# Fitting a nanobody to an ArsR family regulator

How does a binder cover a surface where greasy and charged side chains sit side by side? Burying hydrocarbon is usually favorable, while taking water away from a charge is costly unless a partner replaces it. That is the problem posed by this largely helical site on an ArsR family transcriptional regulator from Bacteroidota. All structures and binding outcomes described here come from computation, not from experiment.

Target sequence: MNKHYASRFEEKPCLKSSSDIFRALAHPLRLRICAIIDEKNPACVQEIYDALRIEQSVASQHLRILRQANLVHTRRSGKFVYYLLDYAKLKRAEQIAGLFAGYVS

Starting nanobody: QVQLQESGGGLVQPGGSLRLSCAASGSGVTILLMGWYRQVPGKERELVATIFRRGATIFADSARGRFTISRGNAKNTVYLQMNNLKPEDTAVYYCWSLSDSDVDSYTWGQGTQVTVSS

Backbone model:
Amino acid sequence: MNKHYASRFEEKPCLKSSSDIFRALAHPLRLRICAIIDEKNPACVQEIYDALRIEQSVASQHLRILRQANLVHTRRSGKFVYYLLDYAKLKRAEQIAGLFAGYVS
Amino acid sequence: QVQLQESGGGLVQPGGSLRLSCAASGSGVTILLMGWYRQVPGKERELVATIFRRGATIFADSARGRFTISRGNAKNTVYLQMNNLKPEDTAVYYCWSLSDSDVDSYTWGQGTQVTVSS
């Protein structure tokens, strides 16, 4: 096999994106954050750290990780910033996982 | 208080399928997350799949593509359809949930045994 072609297919970041999303959500605290955002739809940072009884800085750190994974995004409403789950991103990751396992076979 | 009842485990041959069910009971609460962990004796529990209240799903790498998860919010039920089962899927499968009345702890079921053996 041509080393050049194999490198192109094996190292493409988009082929690994669903795994990165699952790793971002495997942390117990980040999963709880997402559950609160899903329930409130949307949620401000105070609702998140109050519900979890953690410091604002801890909540903000985990929210930044979730934003970097494109699992949450922000919307400004009045003077508050709200977090929303990216449901399309979550649904797409689940569909990719289904196809990867050869469900069609 | 939320209580979880699993069912659907059993013995199956490699390549077979099983469907696990879990019903959450408890009045006056919203179940935010439902899902499944599994545990092989001597090892820590590992995530299998999670489903959000609004239907989005997450699968562990080991379950991705072979298992599906669904949820009925009216009855607070979650289902795990497991296809193409392999001996390494042998474990106790635990239903788990997160409710809005206690967001800092999960509720766990008693577990149901799944055994994949010829």
């Amino acid at each position: 096999m041509n080393k050049h072609y194999a490198s192109r297919f094996e190292e493409k970041p988009c082929l690994k994106s669903s795994s990165d999303i699952f790793r971002a959500l495997a942390h117990p605290l980040r999963l709880r954050i997402c559950a609160i955002i899903d329930e409130k739809n949307p949620a401000c940072v105070q609702e998140i750290y109050d519900a979890l009884r953690i410091e604002q800085s801890v909540a903000s750190q985990h929210l930044r990780i979730l934003r970097q994974a494109n699992l949450v995004h922000t919307r400004r409403s009045g003077k508050f910033v709200y977090y929303l789950l990216d449901y399309a991103k979550l649904k797409r990751a689940e569909q990719i996982a289904g196809l990867f396992a050869g469900y069609v076979s | 208080q939320v209580q979880l009842q699993e069912s659907g485990g059993g013995l199956v041959q490699p390549g077979g399928s099983l469907r696990l069910s879990c019903a959450a009971s408890g009045s006056g609460v919203t179940i935010l997350l439902m899902g499944w962990y599994r545990q092989v004796p001597g090892k820590e529990r590992e995530l299998v799949a999670t489903i959000f209240r609004r239907g989005a799903t997450i699968f562990a790498d080991s379950a991705r593509g072979r298992f599906t998860i669904s949820r009925g919010n009216a009855k607070n039920t979650v289902y795990l359809q497991m296809n193409n089962l392999k001996p390494e899927d042998t474990a106790v499968y635990y239903c788990w949930s997160l409710s809005d009345s206690d967001v800092d702890s999960y509720t766990w079921g008693q577990g149901t045994q799944v055994t994949v053996s010829s």

Residues are numbered sequentially along each chain, without an antibody numbering scheme. Substitutions are always in the binder, and each variant is made from, and compared with, the best design so far.

## Leu33His

What happens when histidine replaces Leu33 in CDR1?

Predicted binding is reduced. Like the leucine, histidine touches the target's Leu31 and Ala35, but the nanobody shifts. Its Arg64 leaves target Phe22, and its Val103 loses a backbone hydrogen bond to target Arg32. A polar ring probably suits this nonpolar patch less well than leucine does.

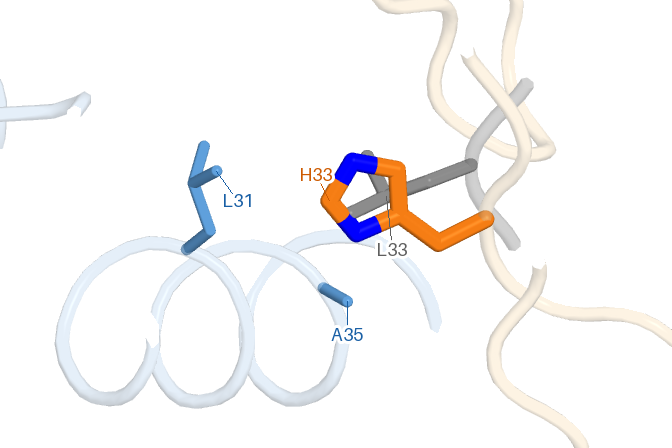
Leu33His beside target Leu31 and Ala35, with the old side chain gray, the new one orange and target residues blue. In every panel, a dashed line is a polar contact in that particular model; the description keeps to bonds found in a majority of the models.

## Arg53Ser and Ala56Gly

How does CDR2 respond to smaller residues at these positions?

Predicted affinity falls sharply, and the complex can no longer be modelled reliably. Beforehand, binder Arg53 hydrogen-bonds through its backbone to target Asp38, and Ala56 rests against target Tyr87 and Leu90. Glycine removes that methyl group and may loosen the loop, though neither substitution can be blamed separately.

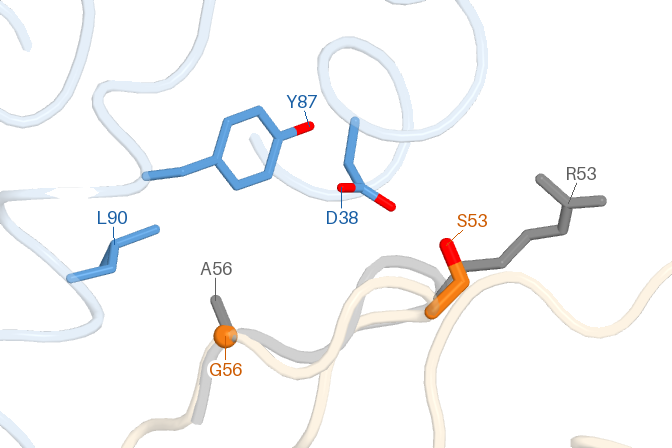
Arg53Ser and Ala56Gly, laid onto the earlier pose, with target Asp38, Tyr87 and Leu90.

## Phe52Asp, Ile58Leu and Tyr106Pro

What comes of changing CDR2 and CDR3 together?

The combination is predicted to be severely damaging, and no trustworthy placement emerges. In the starting design, binder Phe52 meets target Cys34, Ala35, Asp38 and Leu85, Ile58 meets target Phe22 and Leu25, and Tyr106 meets target Arg32. Swapping a ring for a negative charge beside target Asp38 is a plausible cause, but the other substitutions may contribute.

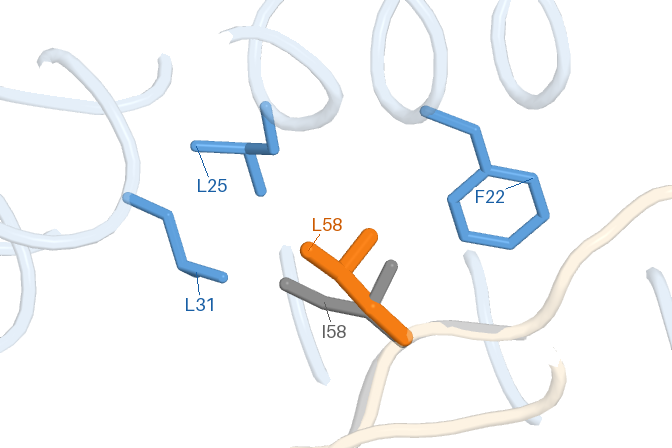
Ile58Leu, laid onto the earlier pose, with target Phe22, Leu25 and Leu31.

## Phe52Glu and Arg54His

What do glutamate and histidine do in CDR2?

Predicted binding is much weaker, with the nanobody's position left uncertain. The original Phe52 and Arg54 both lie against target Asp38, and the arginine also hydrogen-bonds to that residue's backbone. Glutamate may be repelled there, and histidine may be too short to keep the bond. Their effects cannot be separated.

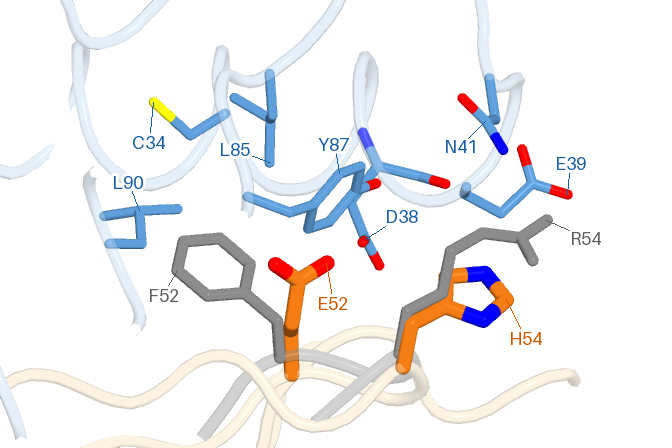
Phe52Glu and Arg54His, laid onto the earlier pose, with target residues including Cys34, Asp38 and Glu39.

## Leu33Asp

How does aspartate fare at binder position 33?

Predicted affinity drops steeply, and there is no dependable model of the complex. The target's Leu31 and Ala35, which the leucine covers, offer no side-chain partner for a charge. Together with the milder loss from histidine, this suggests that the cost grows with polarity here.

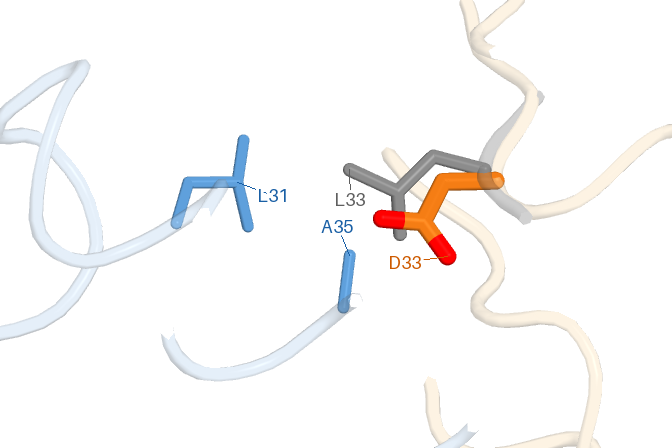
Leu33Asp, laid onto the earlier pose, with target Leu31 and Ala35.

## Leu98Lys

What is the effect of lysine in place of Leu98 in CDR3?

Predicted binding is greatly reduced, and the nanobody finds no convincing placement. The leucine lies along target Arg32, whose side chain offers a hydrocarbon stem as well as a charged tip. Lysine would bring another positive charge close to that tip, so repulsion is a likely explanation.

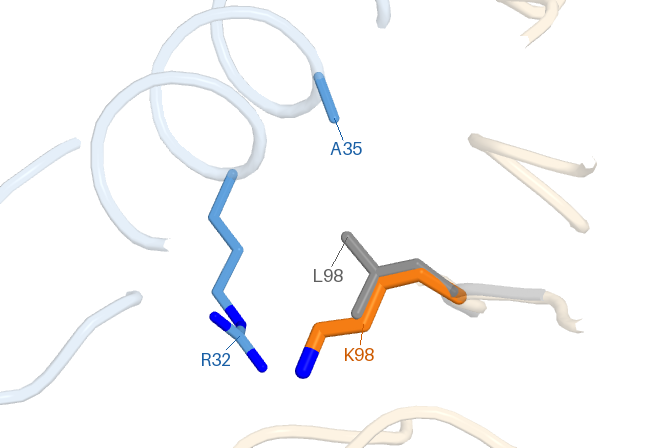
Leu98Lys, laid onto the earlier pose, with target Arg32 and Ala35.

## Leu32Gln

Does it matter if Leu32 in CDR1 becomes glutamine?

This substitution is predicted to be highly damaging, leaving the bound arrangement unresolved. The leucine touches target Glu39, which might seem to invite a polar partner. The result suggests instead that the leucine's shape and nonpolar surface matter, though this contact alone does not explain so large a loss.

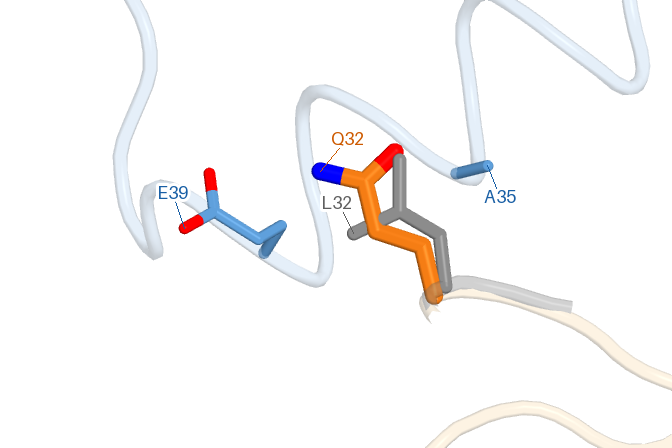
Leu32Gln, laid onto the earlier pose, with target Ala35 and Glu39.

## Ala56Ser

What difference does a hydroxyl make at position 56 of CDR2?

Predicted binding is weaker, and the new contacts cannot be assigned with confidence. The alanine's methyl group sits against target Tyr87 and Leu90. Serine may bring a polar group into that hydrophobic setting without a hydrogen bond to pay for it.

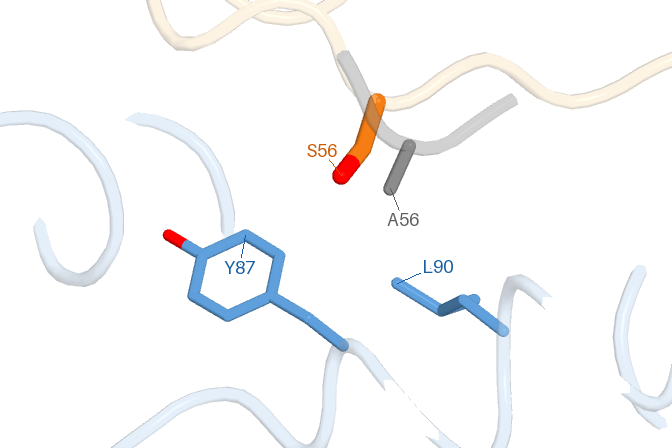
Ala56Ser with target Tyr87 and Leu90.

## Val103Trp

What follows from placing tryptophan at position 103 of CDR3?

The substitution is predicted to be tolerated, with essentially no change in binding. Tryptophan keeps the valine's backbone hydrogen bond to target Arg32 and reaches target Ile36, Ala51 and Leu52. The nanobody shifts, and its Arg53 forms a salt bridge with target Glu39. The contacts do not reveal why these additions bring no gain, and the starting design remains the best design so far.

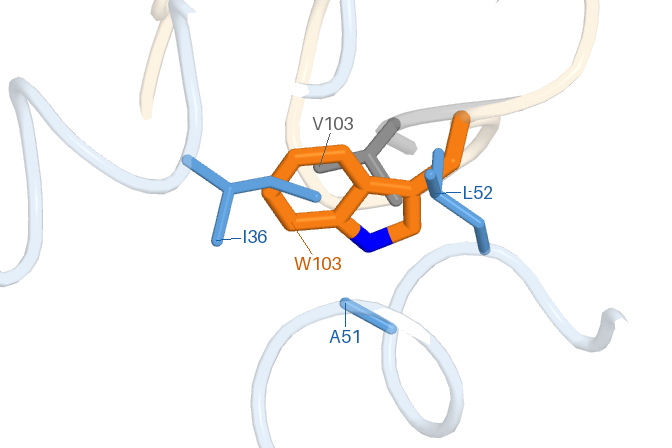
Val103Trp with target Ile36, Ala51 and Leu52.

## Ala56Ile and Val103Leu

How do larger aliphatic side chains behave at these positions?

Predicted binding is improved, and both substitutions are carried forward. Ile56 touches target Leu90 and Lys91, where alanine touched Tyr87 and Leu90. Leu103 reaches target Ile36 and Ala51, although the valine's backbone bond to target Arg32 is absent in this model.

The nanobody also resettles. Its framework residues Leu47 and Ala60 take over from Arg64 at target Phe22, its Asp61 hydrogen-bonds to target Ser19, and its Phe52 leaves target Leu85. Better hydrophobic coverage may explain the gain, which belongs to the pair of substitutions.

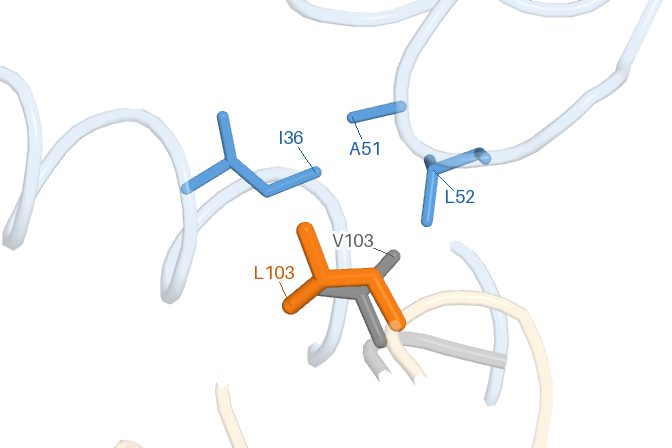
Val103Leu with target Ile36, Ala51 and Leu52.

## Leu32Trp

What does a large aromatic ring do at binder position 32?

Predicted binding becomes far weaker. Leucine now touches target Ala35 and Glu39, and tryptophan keeps these and adds Ile36. Meanwhile, binder Phe52 trades target Leu31 for Leu85, and binder Arg64 loses a hydrogen bond to the backbone of target Ser18. The ring's bulk may disturb the fit elsewhere. With the glutamine result, this suggests that both size and polarity matter here.

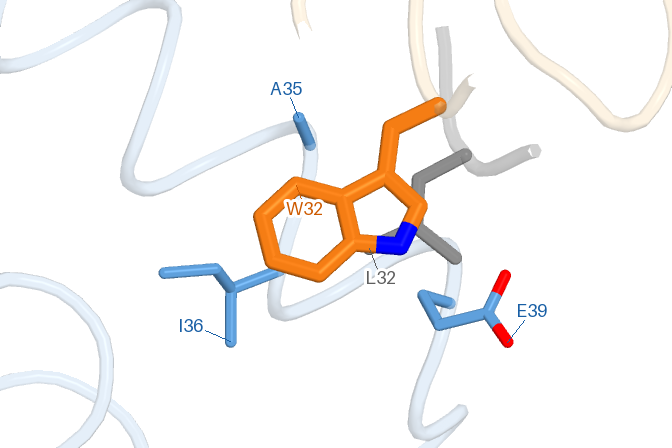
Leu32Trp with target Ala35, Ile36 and Glu39.

## Tyr106Phe

What happens when Tyr106 in CDR3 loses its hydroxyl?

Predicted affinity rises, and this variant becomes the best design so far. Tyrosine lies against target Pro28 and Arg32 and hydrogen-bonds to the Pro28 backbone. Phenylalanine gives up that bond, stays against both residues and also meets target Leu31, which binder Phe52 releases. The hydrogen bond may be worth less than the cost of stripping water from the hydroxyl.

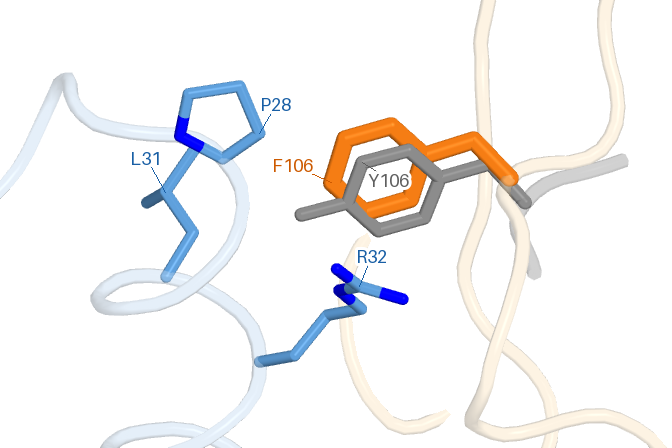
Tyr106Phe with target Pro28, Leu31 and Arg32.

## Leu33Thr, Phe52Ile and Arg54Ser

What results from shrinking these side chains in CDR1 and CDR2?

Predicted affinity falls a long way, and no credible bound structure remains. Binder Leu33 and Phe52 together cover target Leu31, Cys34, Ala35 and Asp38, while binder Arg54 hydrogen-bonds with that aspartate. Smaller residues probably leave gaps along this helix, but each one's share of the loss is unknown.

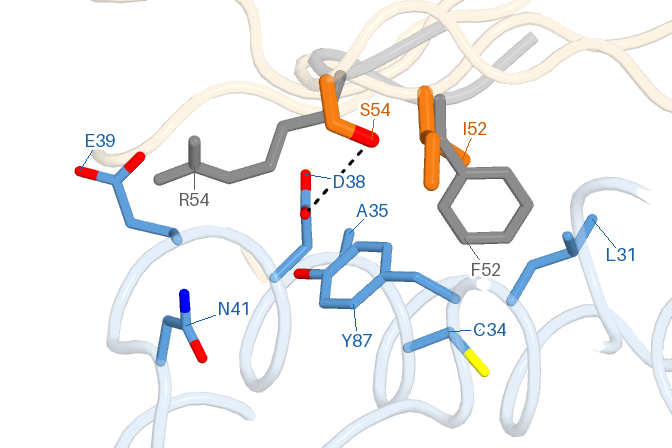
Arg54Ser and Phe52Ile, laid onto the earlier pose, with target residues including Cys34, Ala35 and Asp38.

## Arg53Asn and Ile58Pro

How does CDR2 take asparagine and proline?

The pair is predicted to be damaging. Binder Arg53 has a salt bridge to target Glu39, whereas Asn53 makes a backbone hydrogen bond to target Asp38. Pro58 keeps the isoleucine's contact with target Leu25 and adds Phe22. Binder Arg54 gains contact with target Asn41 and Tyr87 but loses the bond from its own backbone to Asp38. Proline may strain the binder's backbone, although this variant does not isolate its effect.

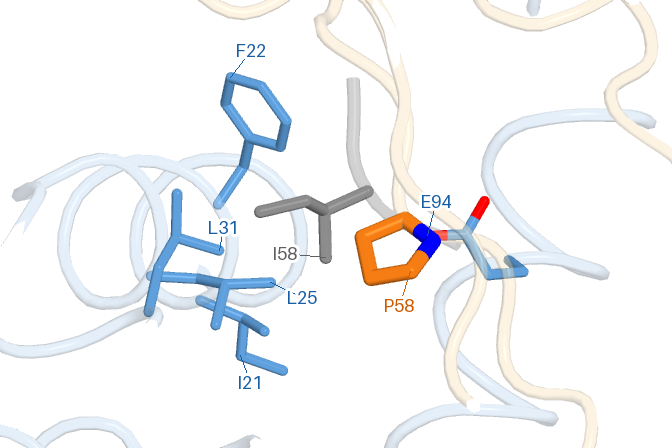
Ile58Pro with target residues including Phe22 and Leu25.

## Ile58Trp

What is the outcome with tryptophan at binder position 58?

Predicted binding is strongly reduced. Tryptophan touches target Phe22 as well as the isoleucine's partner, Leu25, but binder Leu47 loses its own contact with Phe22. Target Asp38 also loses contact with binder Phe52 and a hydrogen bond from the Arg54 backbone. The ring seems to crowd its neighbors out of place.

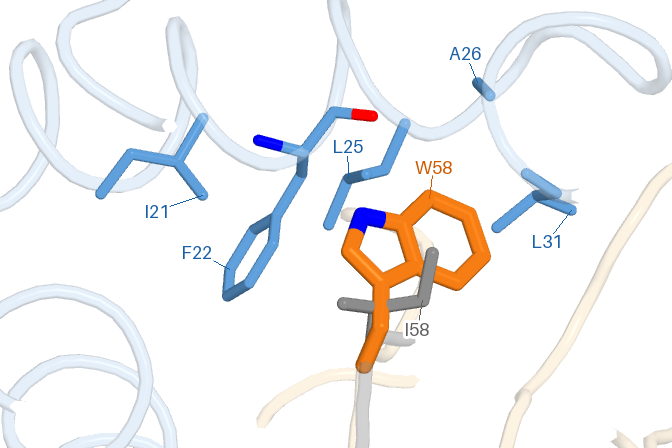
Ile58Trp with target residues including Phe22, Leu25 and Ala26.

## Leu98Tyr

How does tyrosine compare with leucine at position 98 of CDR3?

Predicted binding is stronger, so Tyr98 is kept. It retains the contact with target Arg32 and extends to Ala35, although binder Thr57 loses a backbone hydrogen bond to target Glu94. An aromatic ring can lie favorably against arginine without the repulsion expected from lysine, which may account for both results at this position.

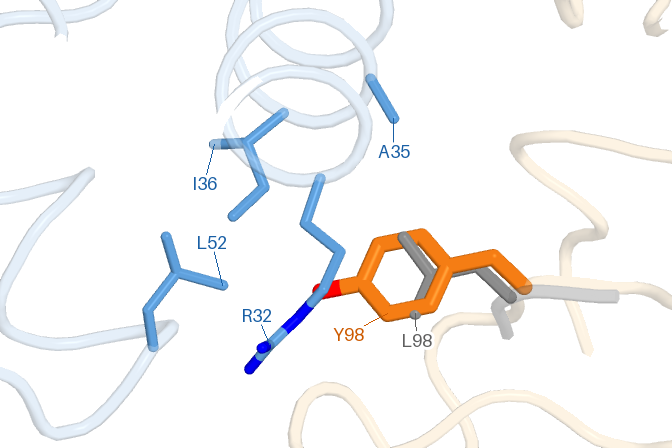
Leu98Tyr with target Arg32, Ala35, Ile36 and Leu52.

## Val29Ala, Arg53Gln and Asp104Gln

What happens when CDR1 is trimmed and charges in CDR2 and CDR3 become amides?

Together the substitutions are predicted to be advantageous, and all are carried forward. Binder position 29 has no consistent target contact before or after. At binder position 53, a salt bridge to target Glu39 gives way to a backbone hydrogen bond to target Asp38.

Binder Asp104 forms a salt bridge with the target's own Arg53. Gln104 instead lies against that arginine and target Leu52, hydrogen-bonds to the backbone of target Ala51, and takes over from binder Leu103 the backbone bond to target Arg32. Binder Thr57 regains its bond to target Glu94. Exposed salt bridges often contribute little, so the exchange may be a favorable one, but no single substitution can be credited.

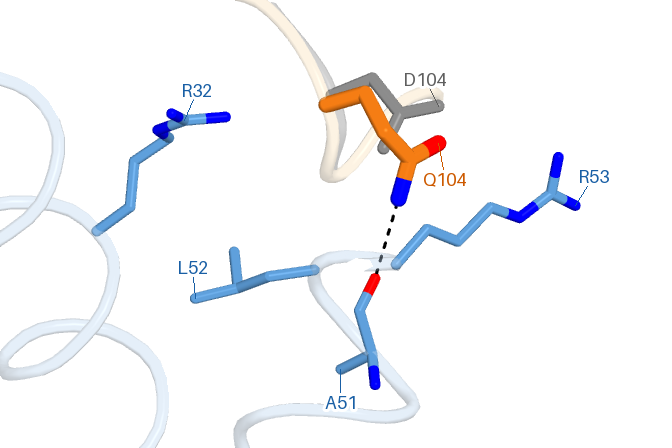
Asp104Gln with target Arg32, Ala51, Leu52 and Arg53.

## Gly55Asp and Tyr98Gly

What comes of adding a side chain in CDR2 and removing one in CDR3?

Predicted binding is much reduced. Gly55 only grazes target Glu94, and Asp55 makes no lasting contact. Gly98 gives up the tyrosine's contacts with target Arg32 and Ala35. Binder Leu103 and Gln104 lose their hold on target Ala51, and binder Asp100 approaches the like-charged target Glu39. A new salt bridge from binder Arg54 to target Asp38 does not compensate. The missing ring is a likely cause, though the aspartate may contribute.

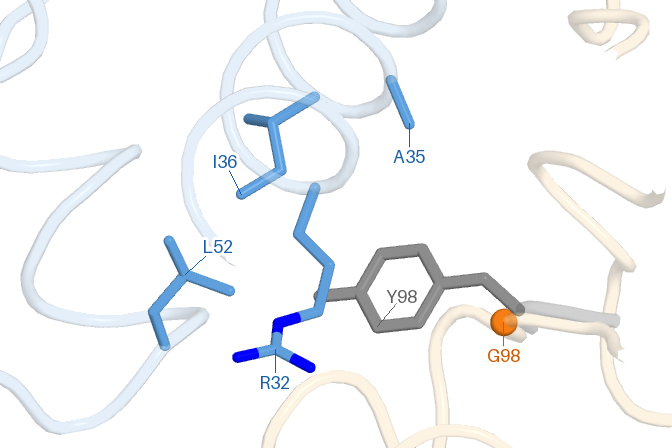
Tyr98Gly with target Arg32, Ala35, Ile36 and Leu52.

## Leu32Asp

How does aspartate fare at position 32 of CDR1?

Predicted affinity falls drastically, and the nanobody cannot be placed with any certainty. The leucine lies against target Ala35 and Glu39. Aspartate would remove nonpolar cover from the alanine and probably repel the glutamate. Together with glutamine and tryptophan, it points to a need for a medium-sized hydrophobic residue.

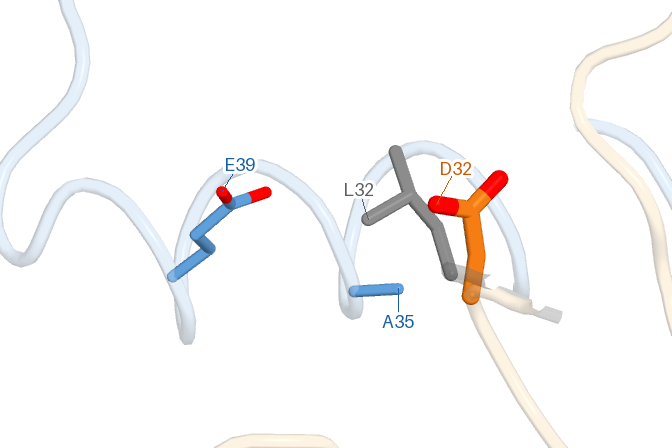
Leu32Asp, laid onto the earlier pose, with target Ala35 and Glu39.

## What this target wants from a binder

The best design overall carries Val29Ala, Arg53Gln, Ala56Ile, Leu98Tyr, Val103Leu, Asp104Gln and Tyr106Phe. Its predicted binding is far stronger than that of the starting nanobody, and its interface is modelled with confidence.

Final sequence: QVQLQESGGGLVQPGGSLRLSCAASGSGATILLMGWYRQVPGKERELVATIFQRGITIFADSARGRFTISRGNAKNTVYLQMNNLKPEDTAVYYCWSYSDSDLQSFTWGQGTQVTVSS

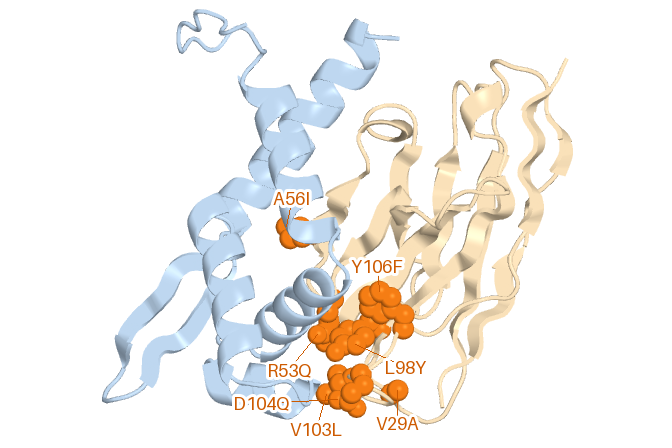
The whole final complex, with the target pale blue, the binder pale orange and side chains that differ from the start as orange spheres.

The predictions favor close, mostly nonpolar cover of the target helix running from Pro28 to Glu39. That means leucine at binder positions 32 and 33, and aromatic rings at 98 and 106 beside target Arg32. Binder Phe52 and Arg54 hold the region around target Asp38. Every variant that changes them is predicted to bind far more weakly, though always with other substitutions present.

Around this core, the predictions favor isoleucine at binder position 58 against target Leu25, with room for framework Leu47 and Ala60 to reach target Phe22. Binder Ile56 near target Leu90 and binder Leu103 near target Ala51 are supported as a pair. Glutamines at binder positions 53 and 104, both involved in backbone hydrogen bonds, are supported only as a group with Ala29.

The predictions argue against polar or charged side chains at binder positions 32 and 33, serine at 56, lysine at 98, and tryptophan at 32 or 58. They favor side chains that fit without displacing their neighbors, even at the price of a hydrogen bond or salt bridge.